Mutational analysis of a minibinder against a bacterial putative DNA-binding domain-containing protein

The starting design is a helical minibinder of 81 residues that lays its fourth helix against the target, a bacterial putative DNA-binding domain-containing protein. Its second and third helices and the loop between them add further contacts. All structures and binding effects described here are computed predictions, not experimental observations.

Target sequence: MLDALIAPGGVDAAAIAAAVLPGPKLSASGCLAIYQRSYIQRLRTCLKEQFPASCHAIGGQLFADFADEYLRDCPSESHTLYELGKRFPQWIEDNRPDRDEPAERRETWIDFMVDLAGYERELYRLFDAPGHEGKPWPDTTADDEALILQPCLALVRHGYPVAWYYHEVRAERSPPFPAARPSSAVILRRDFLTHTYPITPQHHRFLSLMQQTMHVPTALEQVAAETGCDLEEVKRSWRDQVRGPWLEAGFFIERWALDASHSVV

Starting binder sequence: GLEKVREALEKYIEEGEEAIEELSDEIEEYIEEYGASEEVYEELVELVVDKSDELTELEAHQIIPMIQWKYRKQKNKEKNQ

Modelled complex:
Amino acid sequence: MLDALIAPGGVDAAAIAAAVLPGPKLSASGCLAIYQRSYIQRLRTCLKEQFPASCHAIGGQLFADFADEYLRDCPSESHTLYELGKRFPQWIEDNRPDRDEPAERRETWIDFMVDLAGYERELYRLFDAPGHEGKPWPDTTADDEALILQPCLALVRHGYPVAWYYHEVRAERSPPFPAARPSSAVILRRDFLTHTYPITPQHHRFLSLMQQTMHVPTALEQVAAETGCDLEEVKRSWRDQVRGPWLEAGFFIERWALDASHSVV
Amino acid sequence: GLEKVREALEKYIEEGEEAIEELSDEIEEYIEEYGASEEVYEELVELVVDKSDELTELEAHQIIPMIQWKYRKQKNKEKNQ
Repeated sequence: MLDALIAPGGVDAAAIAAAVLPGPKLSASGCLAIYQRSYIQRLRTCLKEQFPASCHAIGGQLFADFADEYLRDCPSESHTLYELGKRFPQWIEDNRPDRDEPAERRETWIDFMVDLAGYERELYRLFDAPGHEGKPWPDTTADDEALILQPCLALVRHGYPVAWYYHEVRAERSPPFPAARPSSAVILRRDFLTHTYPITPQHHRFLSLMQQTMHVPTALEQVAAETGCDLEEVKRSWRDQVRGPWLEAGFFIERWALDASHSVV
Repeated sequence: GLEKVREALEKYIEEGEEAIEELSDEIEEYIEEYGASEEVYEELVELVVDKSDELTELEAHQIIPMIQWKYRKQKNKEKNQ
């Protein structure tokens, strides 16, 4: 019966190793222990696959320790793979050895790791999140009154250039840990492809206000008020420089298209 | 000082895990004196690169995190017991 616990139909290497003992019966506790170890190993592998740049940055040994402790601290027996890594970036921050030290003695490579894992989590989350694929996208003729942010978009801010680091790792280069550099970005999915768009701090604030107001003219007025900029200059920058490229990139949908994305029933 | 970190690192390279506590203590003292800035981190990594002909730059970047997290995590567990 041990063989049935390890998937007797589509046998893999672990199932073959366990199945090599089919004659001698294992105790019920022995069979359970083998199953539990296989399950935990699968979770470790899945976590590594969700955080490949984090694993690259600290090495396989330390990453395995992170994964083991995280899985113990945030058990996931009923979680999907989609949720498995949800708490991992915050877990790093909550469990850093120097969390009780004054800021000037907190090690900055950990700050980088929290940012990097957070970026990787957002990439993974957006890859599988409900989106706007197969539905109409606005073009430049759309009315500003009708524009809202598309559903599969993350607005992020980091103290480190982690998007650069991630993509260097994925290109199979060995980037050094970068110096701190405040960076803002939008991560969005369009046509099943995830893209990261660097943005300015003012762009980040405007988009944050869009998340709250869901109304372009209101967000423009609030940005102008907060920055002390002339509202007409902010409106011109939007019309002449920002609106067109962001519509083309897939930042926005039209308000009524949201109902097509979400059932009200 | 950085000289004390260098000496502890050489001992760690020769003795391995037996010297990890001393190395982490010297790194912690260096951080207490000069802070935990990116510049201090880079200095520590450069020491690792300079003292090991066998390590790549990537492996050198991985050593400092491993030492600091592992040792300080262990020390925190001992305090809480």

On helix 4, binder W69 sits in a largely hydrophobic site that includes target L62, F66, P97, W109 and I110. Binder Q62 and N76 hydrogen-bond to the backbone of target H56 and P97, respectively, and binder R72 forms a salt bridge with target E107. Each step mutates the baseline, meaning the best binder so far.

Step 1 makes I31E in helix 2, where the isoleucine rests against target R105 and E107. The variant will presumably bind on par with the baseline, and it is not kept. The glutamate lies near the like charge of target E107, while binder Q68 gains a hydrogen bond to target W109, so the two effects may offset each other.

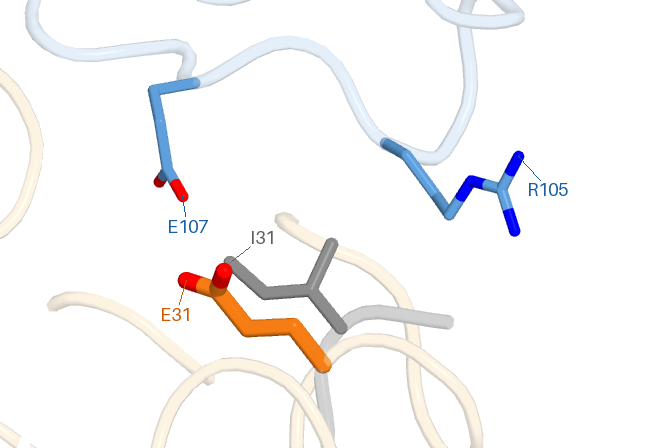
Binder I31E beside target R105 and E107, with the old side chain in gray, the new one in orange and target residues in blue. In every panel, a dashed line is a polar contact in that particular model; a bond that most other predictions lack is treated as absent in the text.

Step 2 combines Y41N/P65N/K73S. Binder Y41 in helix 3 and P65 in helix 4 both contact target W109 and F177, and binder K73 pairs with target E69. With these mutations in place, predicted binding rises, and the variant becomes the baseline. Binder N41 has no stable partner, N65 stays against target W109, and S73 only grazes target P97. The binder shifts, so that its I31 and E32 leave target R105 while its I20, E21 and S24 meet target Q61. This reseating may explain the gain, which cannot be assigned to any one mutation.

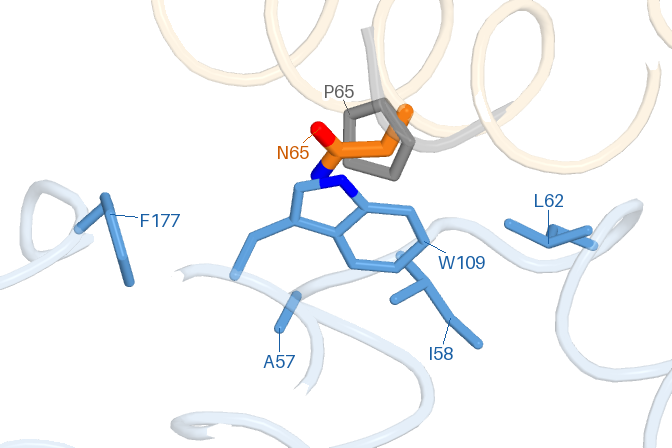
Binder P65N with target A57, I58, L62, W109 and F177.

Step 3 introduces I20V/K70E/S73D. Binder I20 contacts target Q61, K70 forms a salt bridge with target D65, and S73 brushes target P97. The set is likely very detrimental to binding and is discarded. The valine still reaches target Q61, but the salt bridge is gone and the aspartate lies near target E69. Added negative charge probably suits this acidic surface poorly.

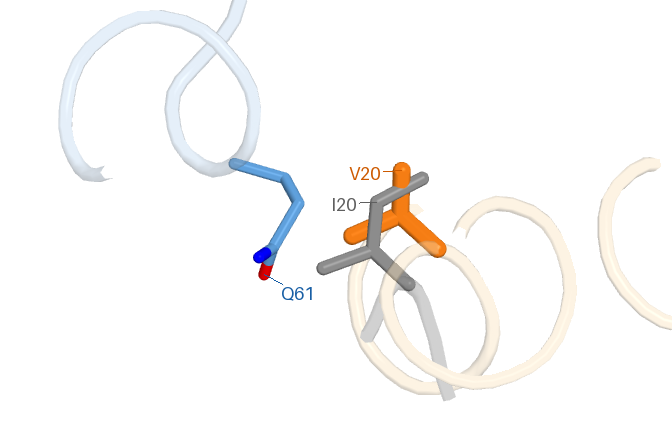
Binder I20V with target Q61.

Step 4 makes E21N in helix 2, at a glutamate lying against target Q61. Engagement with the target likely fades, so the baseline stands. The shorter asparagine hardly reaches that glutamine, suggesting that length matters here, although the lost charge could also contribute.

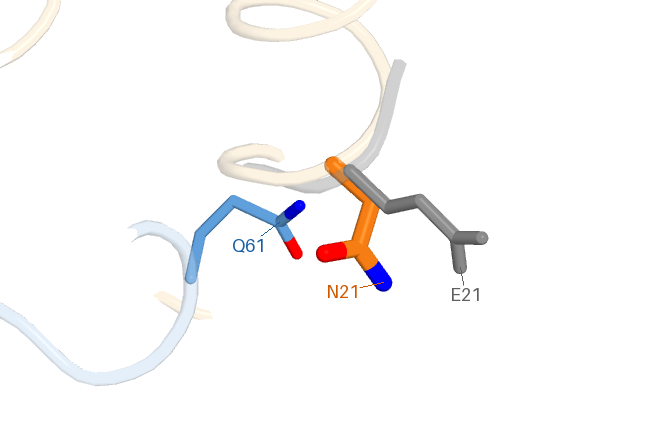
Binder E21N with target Q61.

Step 5 considers S24I, at a serine that also faces target Q61. Predicted affinity is sharply lowered, and serine is retained. The isoleucine keeps that contact, but binder M66, W69 and R72 lose packing against target Q61, L62 and E107, respectively, and binder E28 nears the like-charged target D65. The branched side chain may act as a wedge that loosens helix 4.

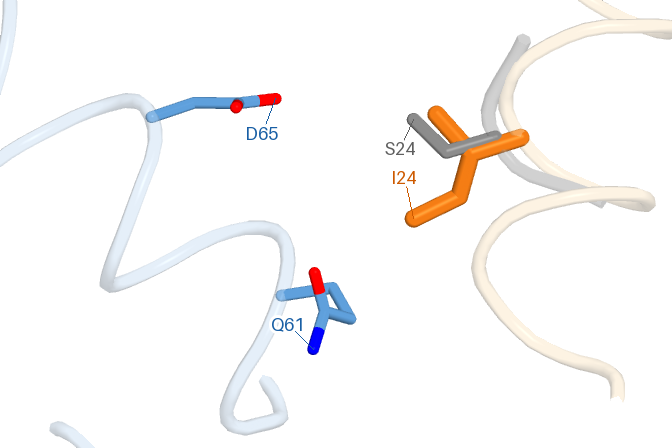
Binder S24I with target Q61 and D65.

Step 6 applies E57V/N65R/R72S to helix 4. Binder E57 skims target P176, N65 contacts target W109, and R72 lies along target P97 and D98 while pairing with target E107. If these mutations are made, the binder is expected to bind worse, so they are dropped. The valine finds no lasting contact, and the new arginine keeps target W109 and hydrogen-bonds to the backbone of target A57. The serine retains only target P97, and this reduced coverage of the loop plausibly outweighs the new bond.

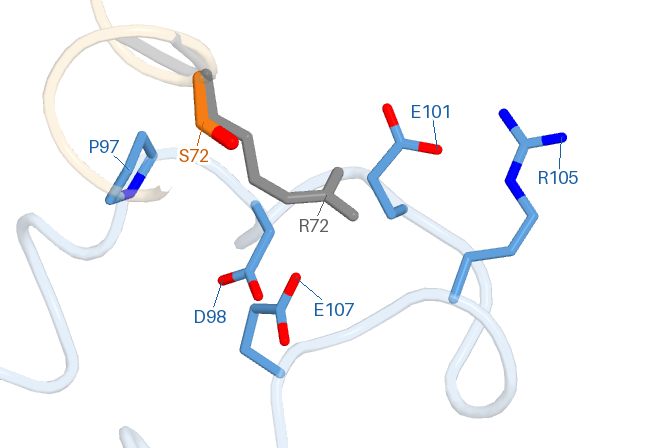
Binder R72S with target P97, D98 and E107.

Step 7 makes N65Q/Q68D/N76P. Binder N65 rests on target W109, Q68 lightly touches target E107 and W109, and N76 bonds to the backbone of target P97. The variant will presumably bind far more weakly and is set aside. The new glutamine spans target W109 and F177, and the aspartate bonds to target W109 but crowds the acidic target E107. Proline forfeits the backbone bond and may distort helix 4. Either this or the charge repulsion could account for the loss.

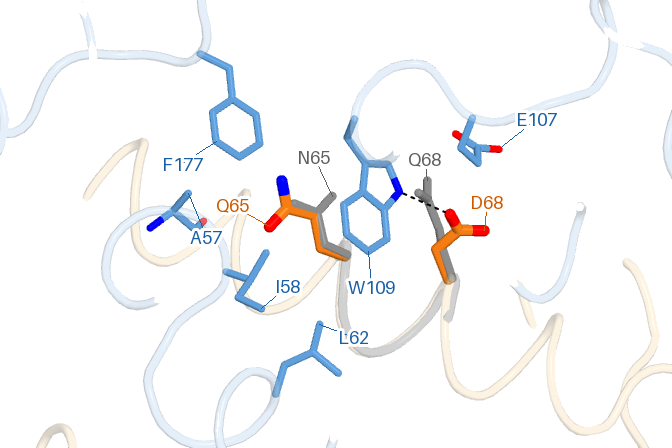
Binder N65Q/Q68D with target E107, W109 and F177.

Step 8 introduces Q62E, where the glutamine bonds to the backbone of target H56 and nestles against target I58 and G59. With Q62E in place, modelled binding falls steeply, and the mutation is rejected. The binder can no longer be placed reliably, so its new contacts are unknown. Glutamate has nearly the same shape but is charged and lacks the amide hydrogens, which suggests a need for a hydrogen-bond donor.

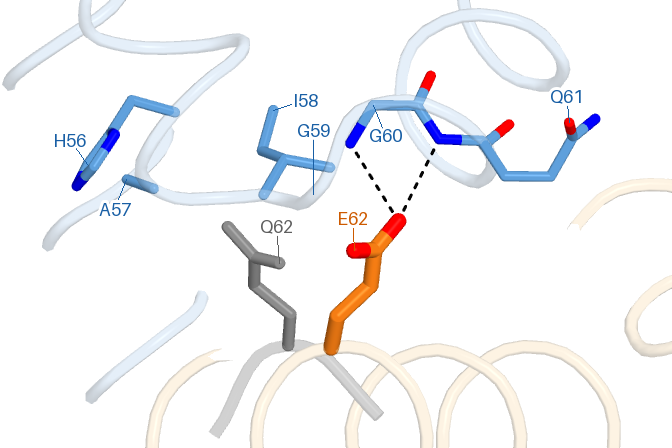
Binder Q62E with target H56, I58 and G59.

Step 9 combines S24P/L58V/R72I. Binder S24 contacts target Q61, L58 contacts target H56, and R72 holds its salt bridge to target E107. The combination is likely detrimental to binding and is not adopted. The proline meets target Q61 and D65, the valine scarcely reaches target H56, and the isoleucine keeps the loop packing without the salt bridge. The binder shifts, gaining a salt bridge from its E21 to target R44 but drawing its W69 off target L62. The losses on helix 4 may exceed the gains elsewhere.

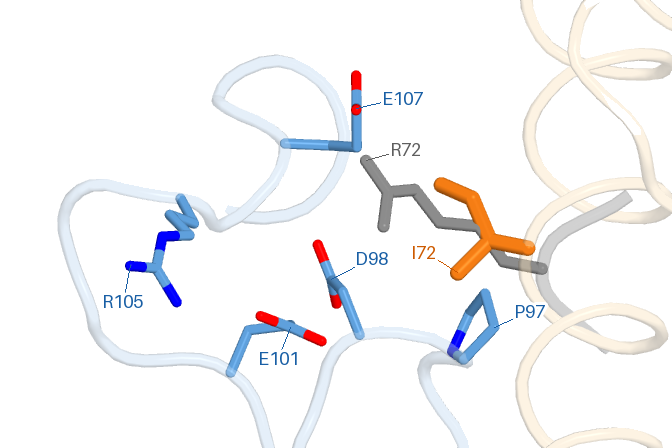
Binder R72I with target P97, D98 and E107.

Step 10 makes Q62M/Q68K/S73K. Binder Q62 bonds to target H56, while Q68 lightly touches target E107 and W109, and S73 grazes target P97. Engagement likely fades greatly, leaving the baseline unchanged. The lysines form salt bridges with target E107 and E69, and the methionine still contacts target I58 and G59 but makes no backbone bond. The new charge pairs apparently cannot replace that bond, although the three mutations are not separated.

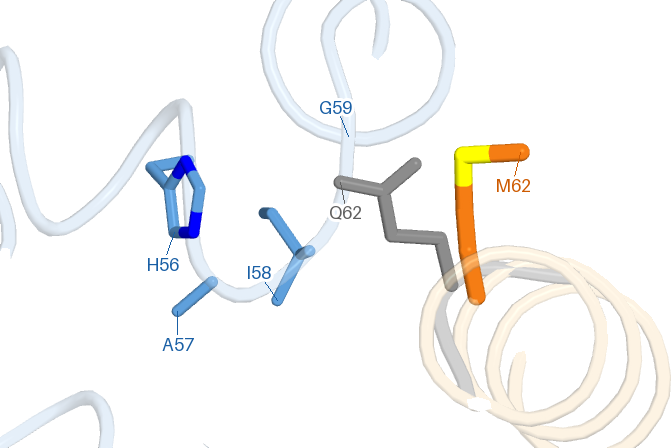
Binder Q62M with target H56, I58 and G59.

Step 11 considers E57Y, at a glutamate that only skims target P176. Predicted affinity is neither appreciably raised nor lowered, and glutamate stays. The tyrosine settles on that proline, and binder H61 reaches target F177. The extra packing seems to count for little, perhaps because it is peripheral.

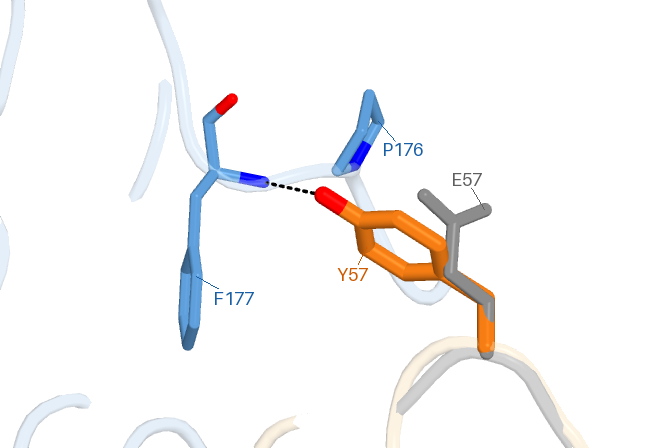
Binder E57Y with target P176 and F177.

Step 12 introduces R72W, replacing the arginine that lies along target P97 and D98 and pairs with target E107. If R72W is made, the binder is expected to bind better, and this variant becomes the baseline. Tryptophan keeps all three neighbors, adds target E101 and hydrogen-bonds to target E107. Binder Q68 also closes on target E107, and binder K79 gains a salt bridge with target D100. The broad indole probably covers the loop more fully while still supplying a donor, which would compensate for the lost charge pair.

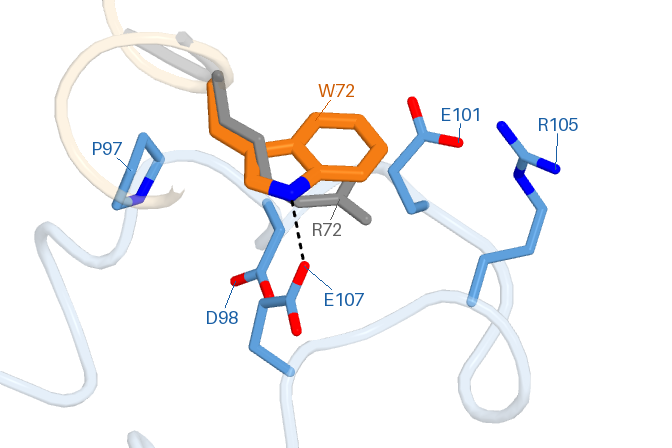
Binder R72W with target P97, D98, E101 and E107.

Step 13 makes I20L, at the helix 2 isoleucine touching target Q61. The variant will presumably bind about as well as the baseline, and it is not carried forward. Leucine keeps the same contact, so the branching pattern appears to matter little.

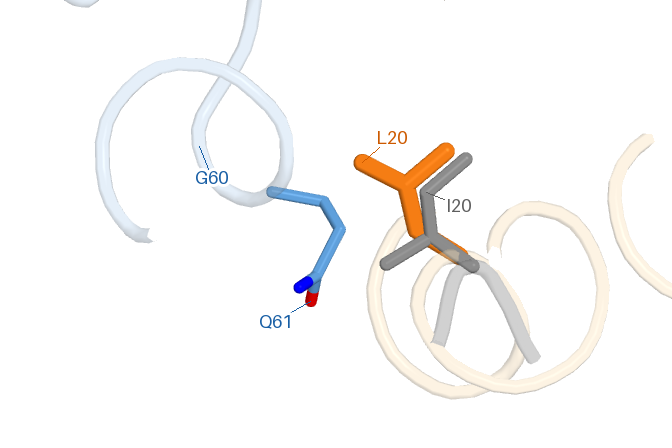
Binder I20L with target G60 and Q61.

Step 14 applies Q62R to the glutamine that bonds to target H56 and contacts target I58 and G59. With Q62R in place, computed binding falls, and glutamine is retained. Arginine preserves these interactions, but binder L58 loses target H56. A donor alone thus seems insufficient, and the larger, charged side chain may disturb nearby packing.

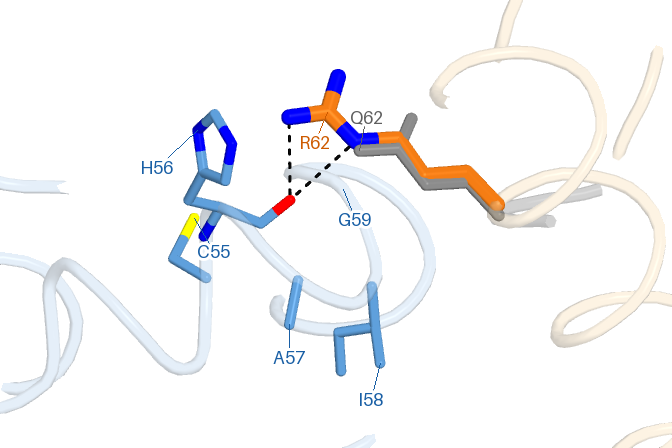
Binder Q62R with target H56, I58 and G59.

Step 15 combines N65V/M66G/W72R. In this baseline, binder N65 hydrogen-bonds to target W109, M66 contacts target Q61, and W72 covers target P97, D98, E101 and E107. The set is likely highly detrimental to binding and is discarded. Valine touches target W109 without the bond, glycine merely brushes target L62, and arginine forms salt bridges with target D98 and E107. The binder shifts, taking its I20 and S24 off target Q61. Reversing step 12 probably contributes, as may the lost bond and the poor helix propensity of glycine.

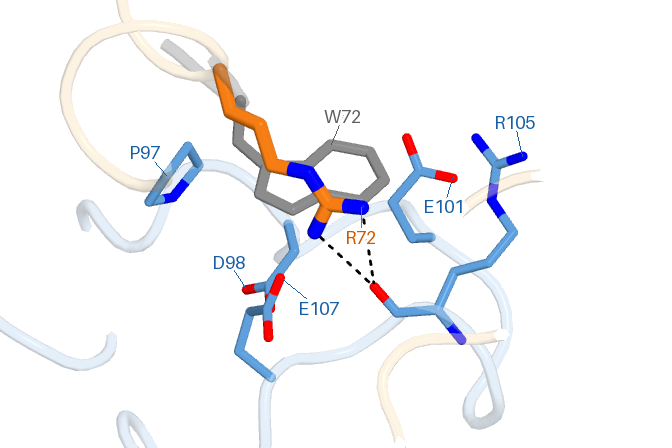
Binder W72R with target P97, D98, R105 and E107.

The best design is the step 12 variant, Y41N/P65N/R72W/K73S relative to the start. It is predicted to bind far better than the starting design, with a confidently modelled interface.

Final binder sequence: GLEKVREALEKYIEEGEEAIEELSDEIEEYIEEYGASEEVNEELVELVVDKSDELTELEAHQIINMIQWKYWSQKNKEKNQ

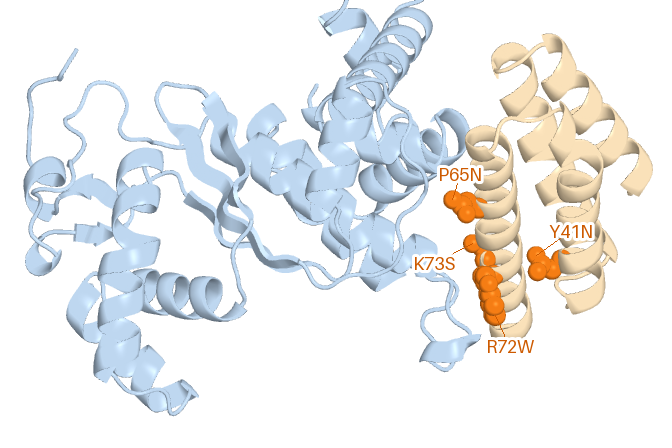
The final complex, with the target in pale blue, the binder in pale orange and the side chains that differ from the start as orange spheres.

The predictions favor an interface carried by binder helix 4. Position 62 is best served by glutamine, a neutral donor to the target H56 backbone, and position 72 by tryptophan spread over the acidic loop around target P97. Binder W69, never mutated, occupies the hydrophobic site. Binder L58, N65, M66, Q68, K70 and N76 supply packing, hydrogen bonds and a salt bridge, although they, like N41 and S73, are varied only in combinations. On helix 2, facing target Q61, the predictions favor isoleucine or leucine at 20, glutamate over asparagine at 21, and a small serine at 24. They disfavor branched bulk at 24 and either charge at 62. Less certainly, they also disfavor proline at 76, glycine at 66, and acidic residues at 68, 70 and 73, which face target E107, D65 and E69.